# A minibinder against an Activator of Hsp90 ATPase homologue

The surface covered by the binder combined a hydrophobic patch of strand and helix residues with bordering loops rich in aspartate. It belonged to the Activator of Hsp90 ATPase homologue 1/2-like C-terminal domain-containing protein from Hyphomonas. The binder was a chain of 78 residues with three helices.

Target sequence: MPATKTYEASRIVFAPEDTIYGVMTDIDRLSLWLLPDGEDVRIDKFDLRPGGRFRVAFTPADDCPVQAINGRFIDIVSDQQIVQVVELESALQGFTGTMRIIWCLEDVPEGTCLRLAAQDMPPGLDAEWLTRQFEVTLDRLALLVERLPSASIIYSEAGARPC

Starting binder: PPVRDRDGRVLTPEERRRLAEQLLRGARYAARRAAEGRLGLGSLIAQLYAKETMAIAEADGDEERRRRVQRIIDEAFA

This is the structural model for those sequences.
């Protein structure tokens, strides 16, 4: 097979991997960084294990069609990697497709290198716009995580900031 | 080419008109949430509302709806 086109965003987060992963997998915090907050977003499933299902539904108004992000966790390496296959539930036939979403965390001297990638994008979607939204999402996650007490330990131990 | 719902059923002209107005409202909502910087993976949903509205407008030859949804795309997703 030819190489898969990958659309990716990444950033350094000043926190340990386990702190970041813990926030990423906390269903109660998803609306703070990943999803819109409010009553118009509903998490129907979030079974964080290989083969587990997840579903996030969007109901923007009473008479709007419900659309959803649906799929399965494919591979999970605690504190290091989450791989998902994602499908969009749409109102019309022909606008669905699947893609892979890959989260990677890797220790670096400054903290953690956090990557978010999409592969196998359906051709009708705007991948560059999605990538820009990935960057915003990673920035929001970093802000949330870097305010935790365990984040400051990384700076001291790694020498990322003077103590 | 006939417009079909997710189950493959061909939509009548009235069903297409009603669905297109609903999808247009969804597209406006999603564009507002995108402007707030709060979509992440939800940005895929935003694109779907707009693209589905456009698909119906094109199938029906509805130039007014086509222009309305194109404006949403230009302002929010460009």
């Amino acid at each position: 097979m030819p190489a898969t086109k990958t659309y990716e965003a990444s950033r350094i987060v000043f926190a340990p991997e386990d702190t970041i992963y813990g926030v990423m997998t906390d269903i109660d915090r998803l609306s703070l960084w990943l999803l819109p907050d409010g009553e118009d977003v509903r998490i129907d499933k979030f079974d964080l294990r290989p083969g587990g299902r997840f579903r996030v539904a969007f109901t923007p108004a009473d008479d709007c069609p419900v659309q959803a992000i649906n799929g399965r966790f494919i591979d999970i390496v605690s504190d290091q990697q989450i791989v998902q296959v994602v499908e969009l539930e749409s109102a019309l036939q022909g606008f669905t497709g699947t893609m892979r979403i890959i989260w990677c965390l890797e220790d670096v001297p400054e903290g953690t290198c956090l990557r978010l990638a999409a592969q196998d994008m359906p051709p009708g979607l705007d991948a560059e716009w999605l990538t820009r939204q990935f960057e915003v999402t990673l920035d929001r996650l970093a802000l949330l995580v870097e305010r935790l007490p365990s984040a400051s330990i990384i700076y001291s131990e790694a020498g990322a900031r003077p103590c | 080419p006939p417009v079909r719902d997710r189950d493959g059923r061909v939509l009548t002209p009235e069903e297409r008109r009603r669905l297109a107005e609903q999808l247009l409202r969804g597209a406006r909502y999603a564009a507002r949430r995108a402007a707030e910087g709060r979509l992440g993976l939800g940005s895929l949903i935003a694109q779907l509302y707009a693209k589905e509205t456009m698909a119906i407008a094109e199938a029906d030859g509805d130039e007014e709806r086509r222009r309305r949804v194109q404006r949403i795309i230009d302002e929010a997703f460009a």

The binder's second helix lay against target residues including Leu88, Phe95 and Trp129. Its first helix faced the target's Asp37, Asp40 and Asp63, and its N-terminal loop ran beside target residues Glu89 to Gln93.

All structures and binding effects described here were computed, not measured. Each candidate carried one mutation and was compared with the current lead, the best design up to that point.

## 1. Lysine 51 to glutamine

Changing lysine 51 to glutamine, in the second helix, was predicted to boost binding. Lysine had rested against the target's Phe95 and Gly124. Glutamine kept both contacts and added a hydrogen bond to the Gly124 backbone, suggesting that the shorter, neutral amide suited this loop. The candidate became the current lead.

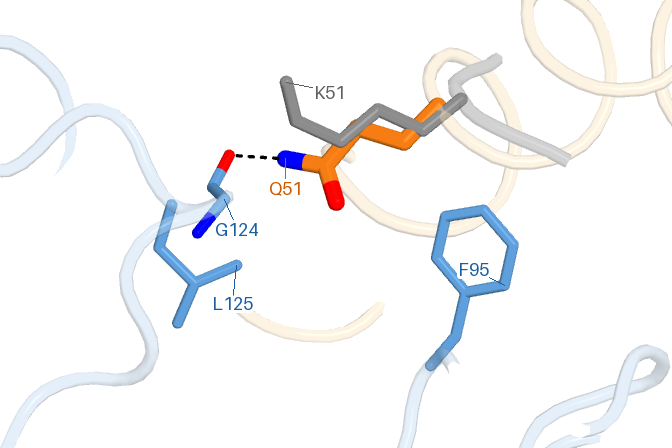
Lysine 51 (gray) to glutamine (orange), with target residues Phe95, Gly124 and Leu125 in blue. Only one of the repeated predictions is pictured each time, with dashes for its possible hydrogen bonds; some don't hold up in repeat predictions, and the text doesn't count them.

## 2. Glutamine 47 to glutamate

Mutating glutamine 47 to glutamate made the design far less likely to bind, by the model. From the second helix, glutamine had touched the target's Leu125, Asp126 and Trp129 and hydrogen-bonded to the Asp126 backbone. Glutamate lacks the amide donor and might have been repelled by Asp126, but the candidate could not be placed reliably, so this remained conjecture. Gln47 stayed.

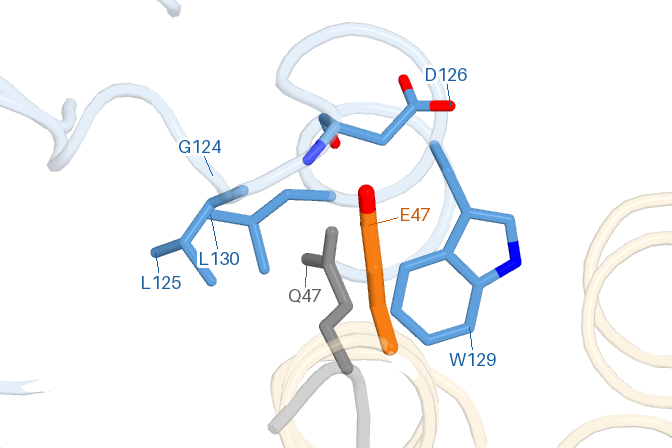
Glutamine 47 to glutamate, overlaid on the earlier pose near target residues Leu125, Asp126 and Trp129.

## 3. Arginine 4 to serine

With arginine 4 changed to serine in the N-terminal loop, the candidate was predicted to bind more weakly and was set aside. The backbone hydrogen bond to the target's Gln93 survived, but packing against that residue disappeared, probably because serine was too short.

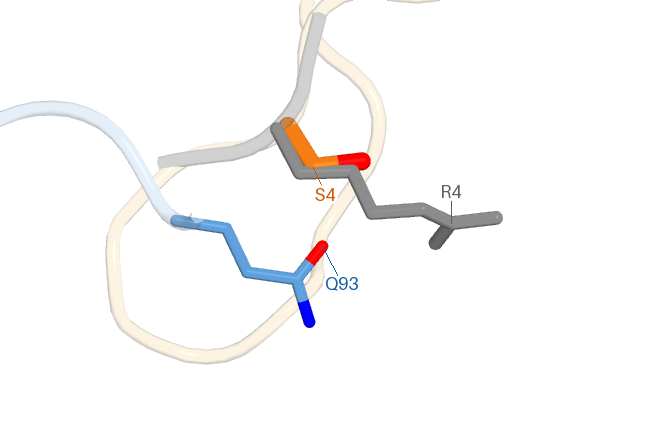
Arginine 4 to serine beside target Gln93, with the old binder superimposed on the new pose.

## 4. Glutamine 47 to tryptophan

The mutation of glutamine 47 to tryptophan was predicted to destabilize the complex greatly. The ring kept contact with the target's Leu125 and reached Leu88, Pro122 and Gly124, but gave up Trp129 and Asp126, including the backbone hydrogen bond. The new packing apparently could not replace a well-placed amide, and the current lead stood.

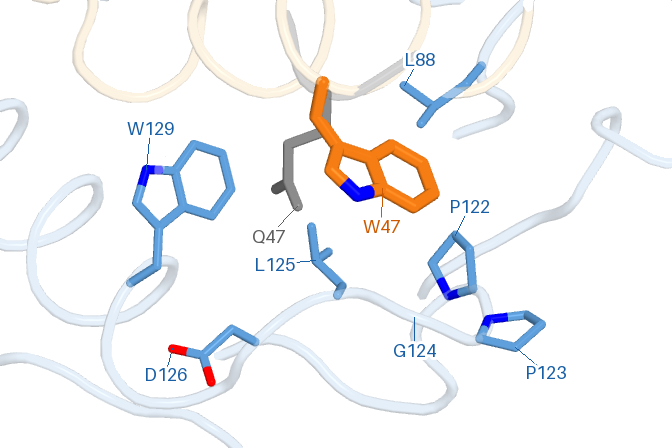
Glutamine 47 to tryptophan among target residues Leu88, Pro122, Gly124, Leu125, Asp126 and Trp129.

## 5. Phenylalanine 77 to leucine

In the third helix, changing phenylalanine 77 to leucine was predicted to diminish binding. Either side chain touched the target's Trp129, which gained a contact with binder Ile73 and lost one with binder Ser43. An aromatic ring may have matched the broad indole better than leucine did. Phe77 was retained.

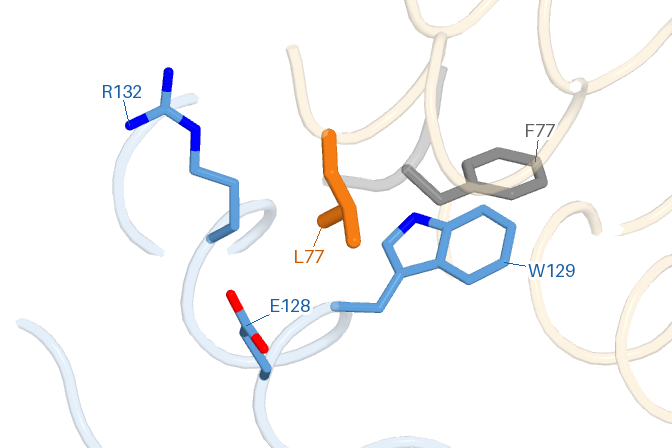
Phenylalanine 77 to leucine near target Glu128, Trp129 and Arg132, with the old binder fitted to the new pose.

## 6. Glutamate 52 to glutamine

The candidate that changed glutamate 52 to glutamine was predicted to bind more tightly. This second-helix position kept its hydrogen bonds to the target's Gln67 and the backbone of Ala91 and Leu92. It still lay against Leu92 and Phe95, though no longer Ser90. A neutral amide probably cost less than a charge to bury beside these hydrophobic residues.

Nearby, binder Leu44 exchanged target Leu88 for Ile101 and Phe134. This candidate, carrying both Gln51 and Gln52, became the current lead.

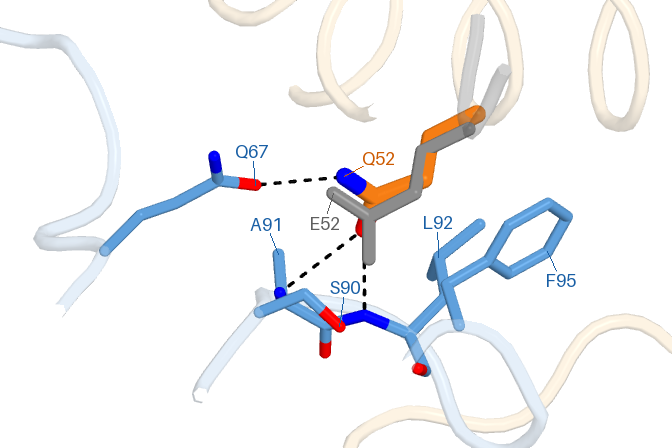
Glutamate 52 to glutamine with target residues Gln67, Ser90, Ala91, Leu92 and Phe95.

## 7. Leucine 44 to phenylalanine

Changing leucine 44 to phenylalanine, in the second helix, was predicted to destabilize the complex. Leucine had nestled among the target's Ile69, Met99, Ile101, Leu130 and Phe134. The ring picked up Leu88 and Trp129 but lost Met99, Ile101 and Phe134, suggesting a poorer match in shape. The mutation was dropped.

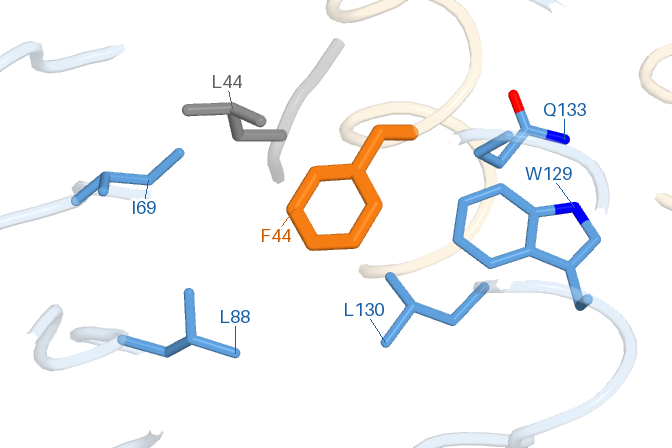
Leucine 44 to phenylalanine near target Ile69, Leu88, Trp129 and Leu130, with the old binder overlaid on the new pose.

## 8. Glycine 26 to alanine

Mutating glycine 26 to alanine in the first helix left the design less likely to bind, by the model. Glycine had only grazed the target's Pro60 and Cys64, whereas alanine pressed on Cys64. Binder Arg6 and Leu19 lost contacts elsewhere, so the added methyl may have altered how the helix sat. Gly26 was kept.

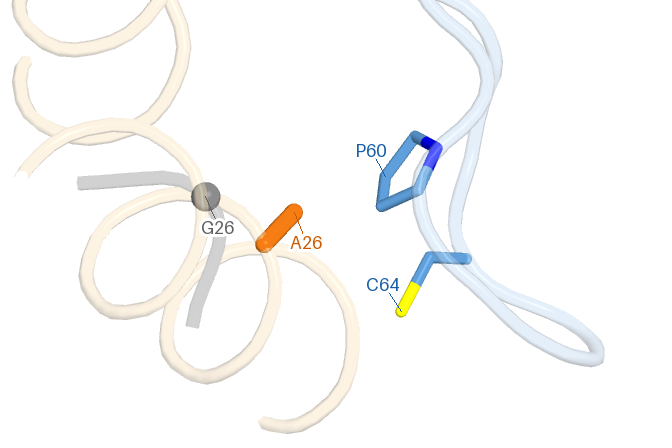
Glycine 26 to alanine opposite target residues Pro60 and Cys64.

## 9. Glutamine 47 to glutamate

Tried with Gln52 in place, glutamine 47 to glutamate was again predicted to diminish binding sharply and was rejected. Glutamate touched the target's Trp129 but lost Leu125 and Asp126. As with tryptophan, the hydrogen bond to the Asp126 backbone was gone, supporting the inference that this bond mattered.

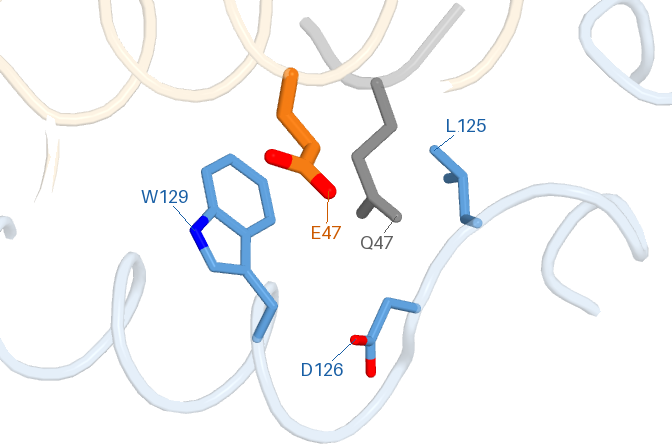
Glutamine 47 to glutamate beside target residues Leu125, Asp126 and Trp129.

## 10. Leucine 48 to proline

With leucine 48 changed to proline, the candidate was predicted to bind more weakly. Leucine had bridged the target's Leu88 and Leu125, while proline reached only Leu125. Lacking a backbone NH, proline may also have strained the second helix. The current lead was unchanged.

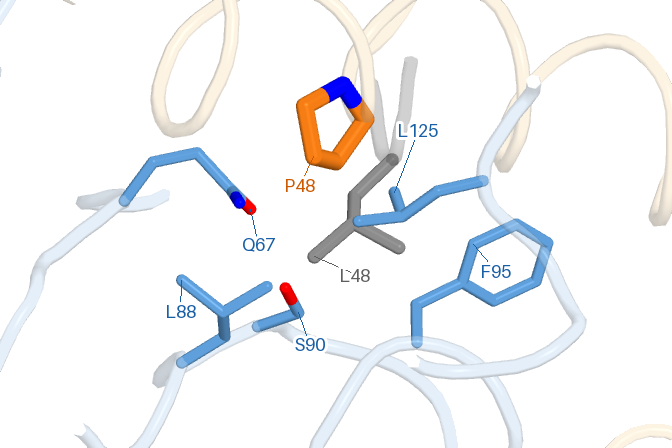
Leucine 48 to proline among target residues Gln67, Leu88, Ser90, Phe95 and Leu125.

## 11. Tyrosine 49 to isoleucine

The second-helix mutation of tyrosine 49 to isoleucine was predicted to destabilize the complex severely. Tyrosine had lain against the target's Pro60 and Gln67, but isoleucine met Pro65 and Val66. The binder shifted, and its Val3 and Arg4 parted from target Leu92 and Gln93. The long aromatic side chain, which was retained, seemed to help set the binder's position.

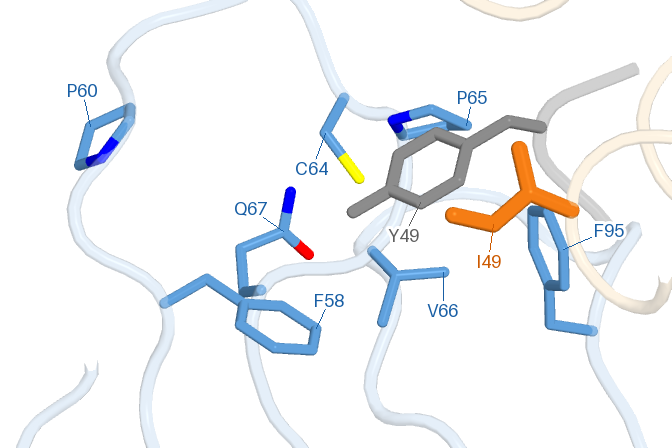
Tyrosine 49 to isoleucine with target residues including Pro60, Pro65, Val66 and Gln67.

## 12. Glycine 37 to valine

Changing glycine 37 to valine made the candidate much less likely to bind, by the model, and it was discarded. Glycine had skimmed the target's Val136 and Arg140, and valine only brushed Pro36 and Arg140, so local contacts explained little. The loop between the first two helices may have needed glycine's backbone freedom.

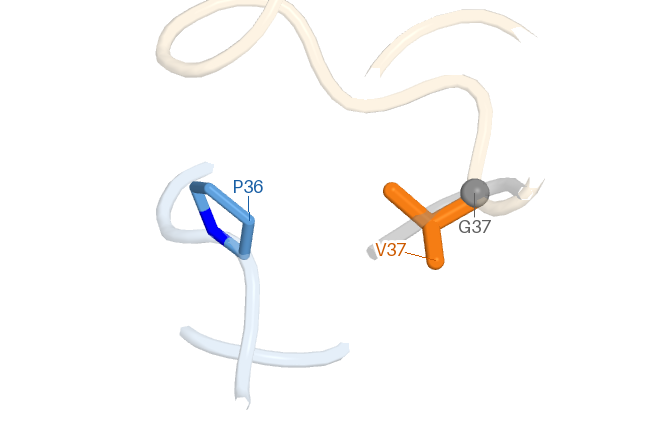
Glycine 37 to valine near target Pro36, with the old binder superimposed on the new pose.

## 13. Serine 43 to asparagine

Mutating serine 43 to asparagine, early in the second helix, was predicted to diminish binding. Asparagine preserved contact with the target's Trp129 and Gln133 and added a hydrogen bond to Gln133. Contacts lost elsewhere by binder Arg6 and Leu19 may have outweighed that gain. Ser43 stayed.

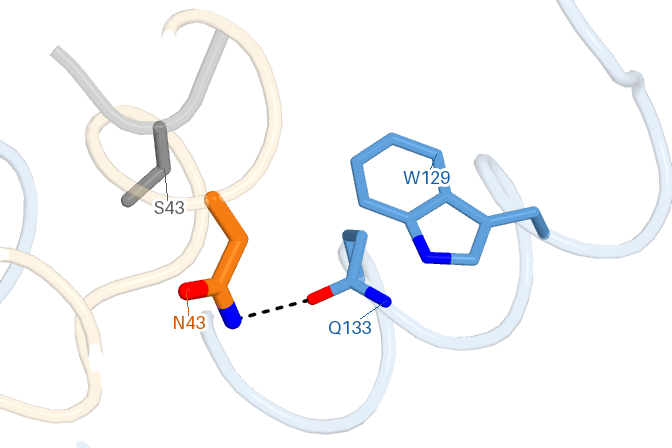
Serine 43 to asparagine against target residues Trp129 and Gln133.

## 14. Alanine 35 to arginine

The candidate that changed alanine 35 to arginine was predicted to bind far more weakly and was not kept. Neither residue made a consistent target contact from this first-helix site. The binder's Arg6 lost its salt bridge to target Glu89, but the contacts did not reveal why.

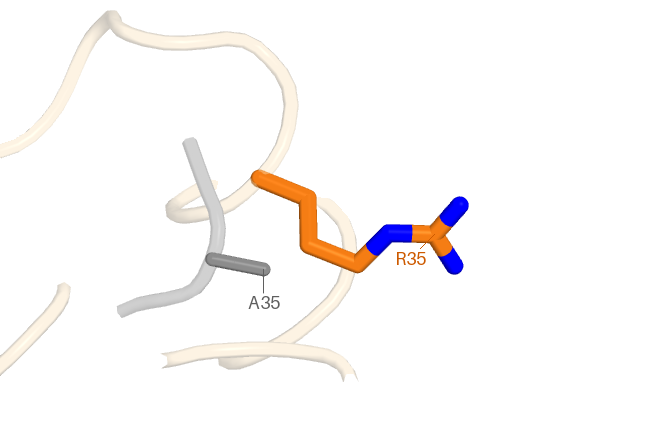
Alanine 35 to arginine, with no target residue near enough to be shown.

## 15. Leucine 39 to alanine

In the loop before the second helix, changing leucine 39 to alanine was predicted to destabilize the complex. Leucine had leaned on the target's Trp129, whereas alanine touched Leu35 and Pro36. Losing hydrophobic cover on the tryptophan was a plausible cause, although binder Arg6 also lost contacts. Leu39 was retained.

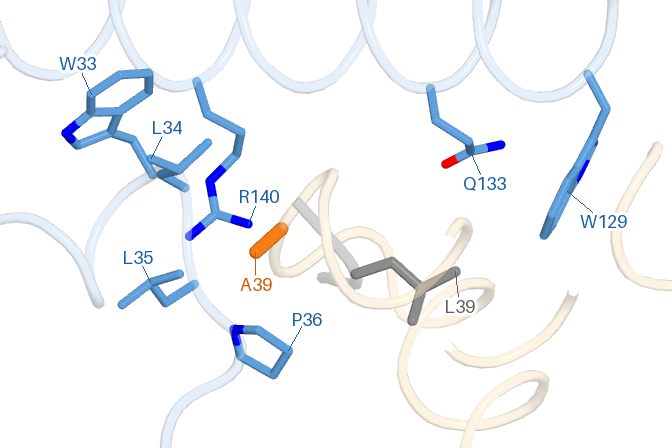
Leucine 39 to alanine with target residues including Leu35, Pro36 and Trp129.

## The final design and the target's preferences

The best design was candidate 6, which combined lysine 51 to glutamine with glutamate 52 to glutamine. It was predicted to bind far more tightly than the starting binder, and its interface was modelled with confidence.

Final binder: PPVRDRDGRVLTPEERRRLAEQLLRGARYAARRAAEGRLGLGSLIAQLYAQQTMAIAEADGDEERRRRVQRIIDEAFA

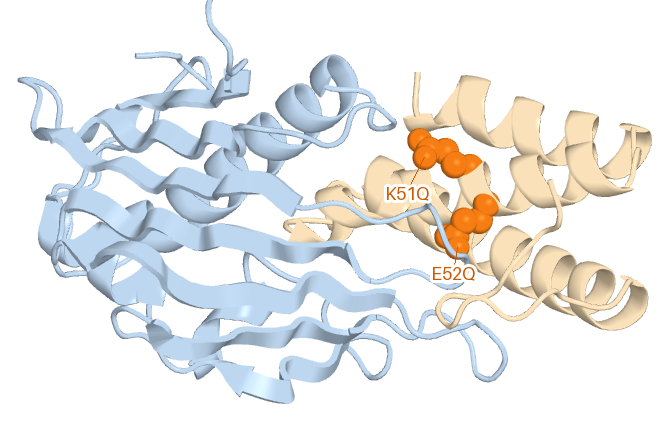
The final complex, with the target pale blue, the binder pale orange and the mutated Gln51 and Gln52 side chains as orange spheres.

The predictions favored a second helix that offered neutral amides to the backbone of the target's loops: binder Gln47 to Asp126, Gln51 to Gly124, and Gln52 to Ala91 and Leu92. On the same helix they favored leucines at 44 and 48 for the hydrophobic patch, tyrosine at 49 and a small serine at 43. Binder Leu39 and Phe77 covered target Trp129, and the long Arg4 lay along target Gln93. The binder's Arg6, Arg25 and Arg33 paired with target Glu89, Asp63 and Asp40, respectively, though no mutation tested them.

The predictions disfavored the charged residues examined at binder positions 35, 47, 51 and 52, aromatic bulk at 44 and 47, proline at 48, and smaller side chains at 4, 39, 49 and 77. They also favored keeping the binder's Gly26, Ala35 and Gly37 small, even though these residues made little or no contact with the target.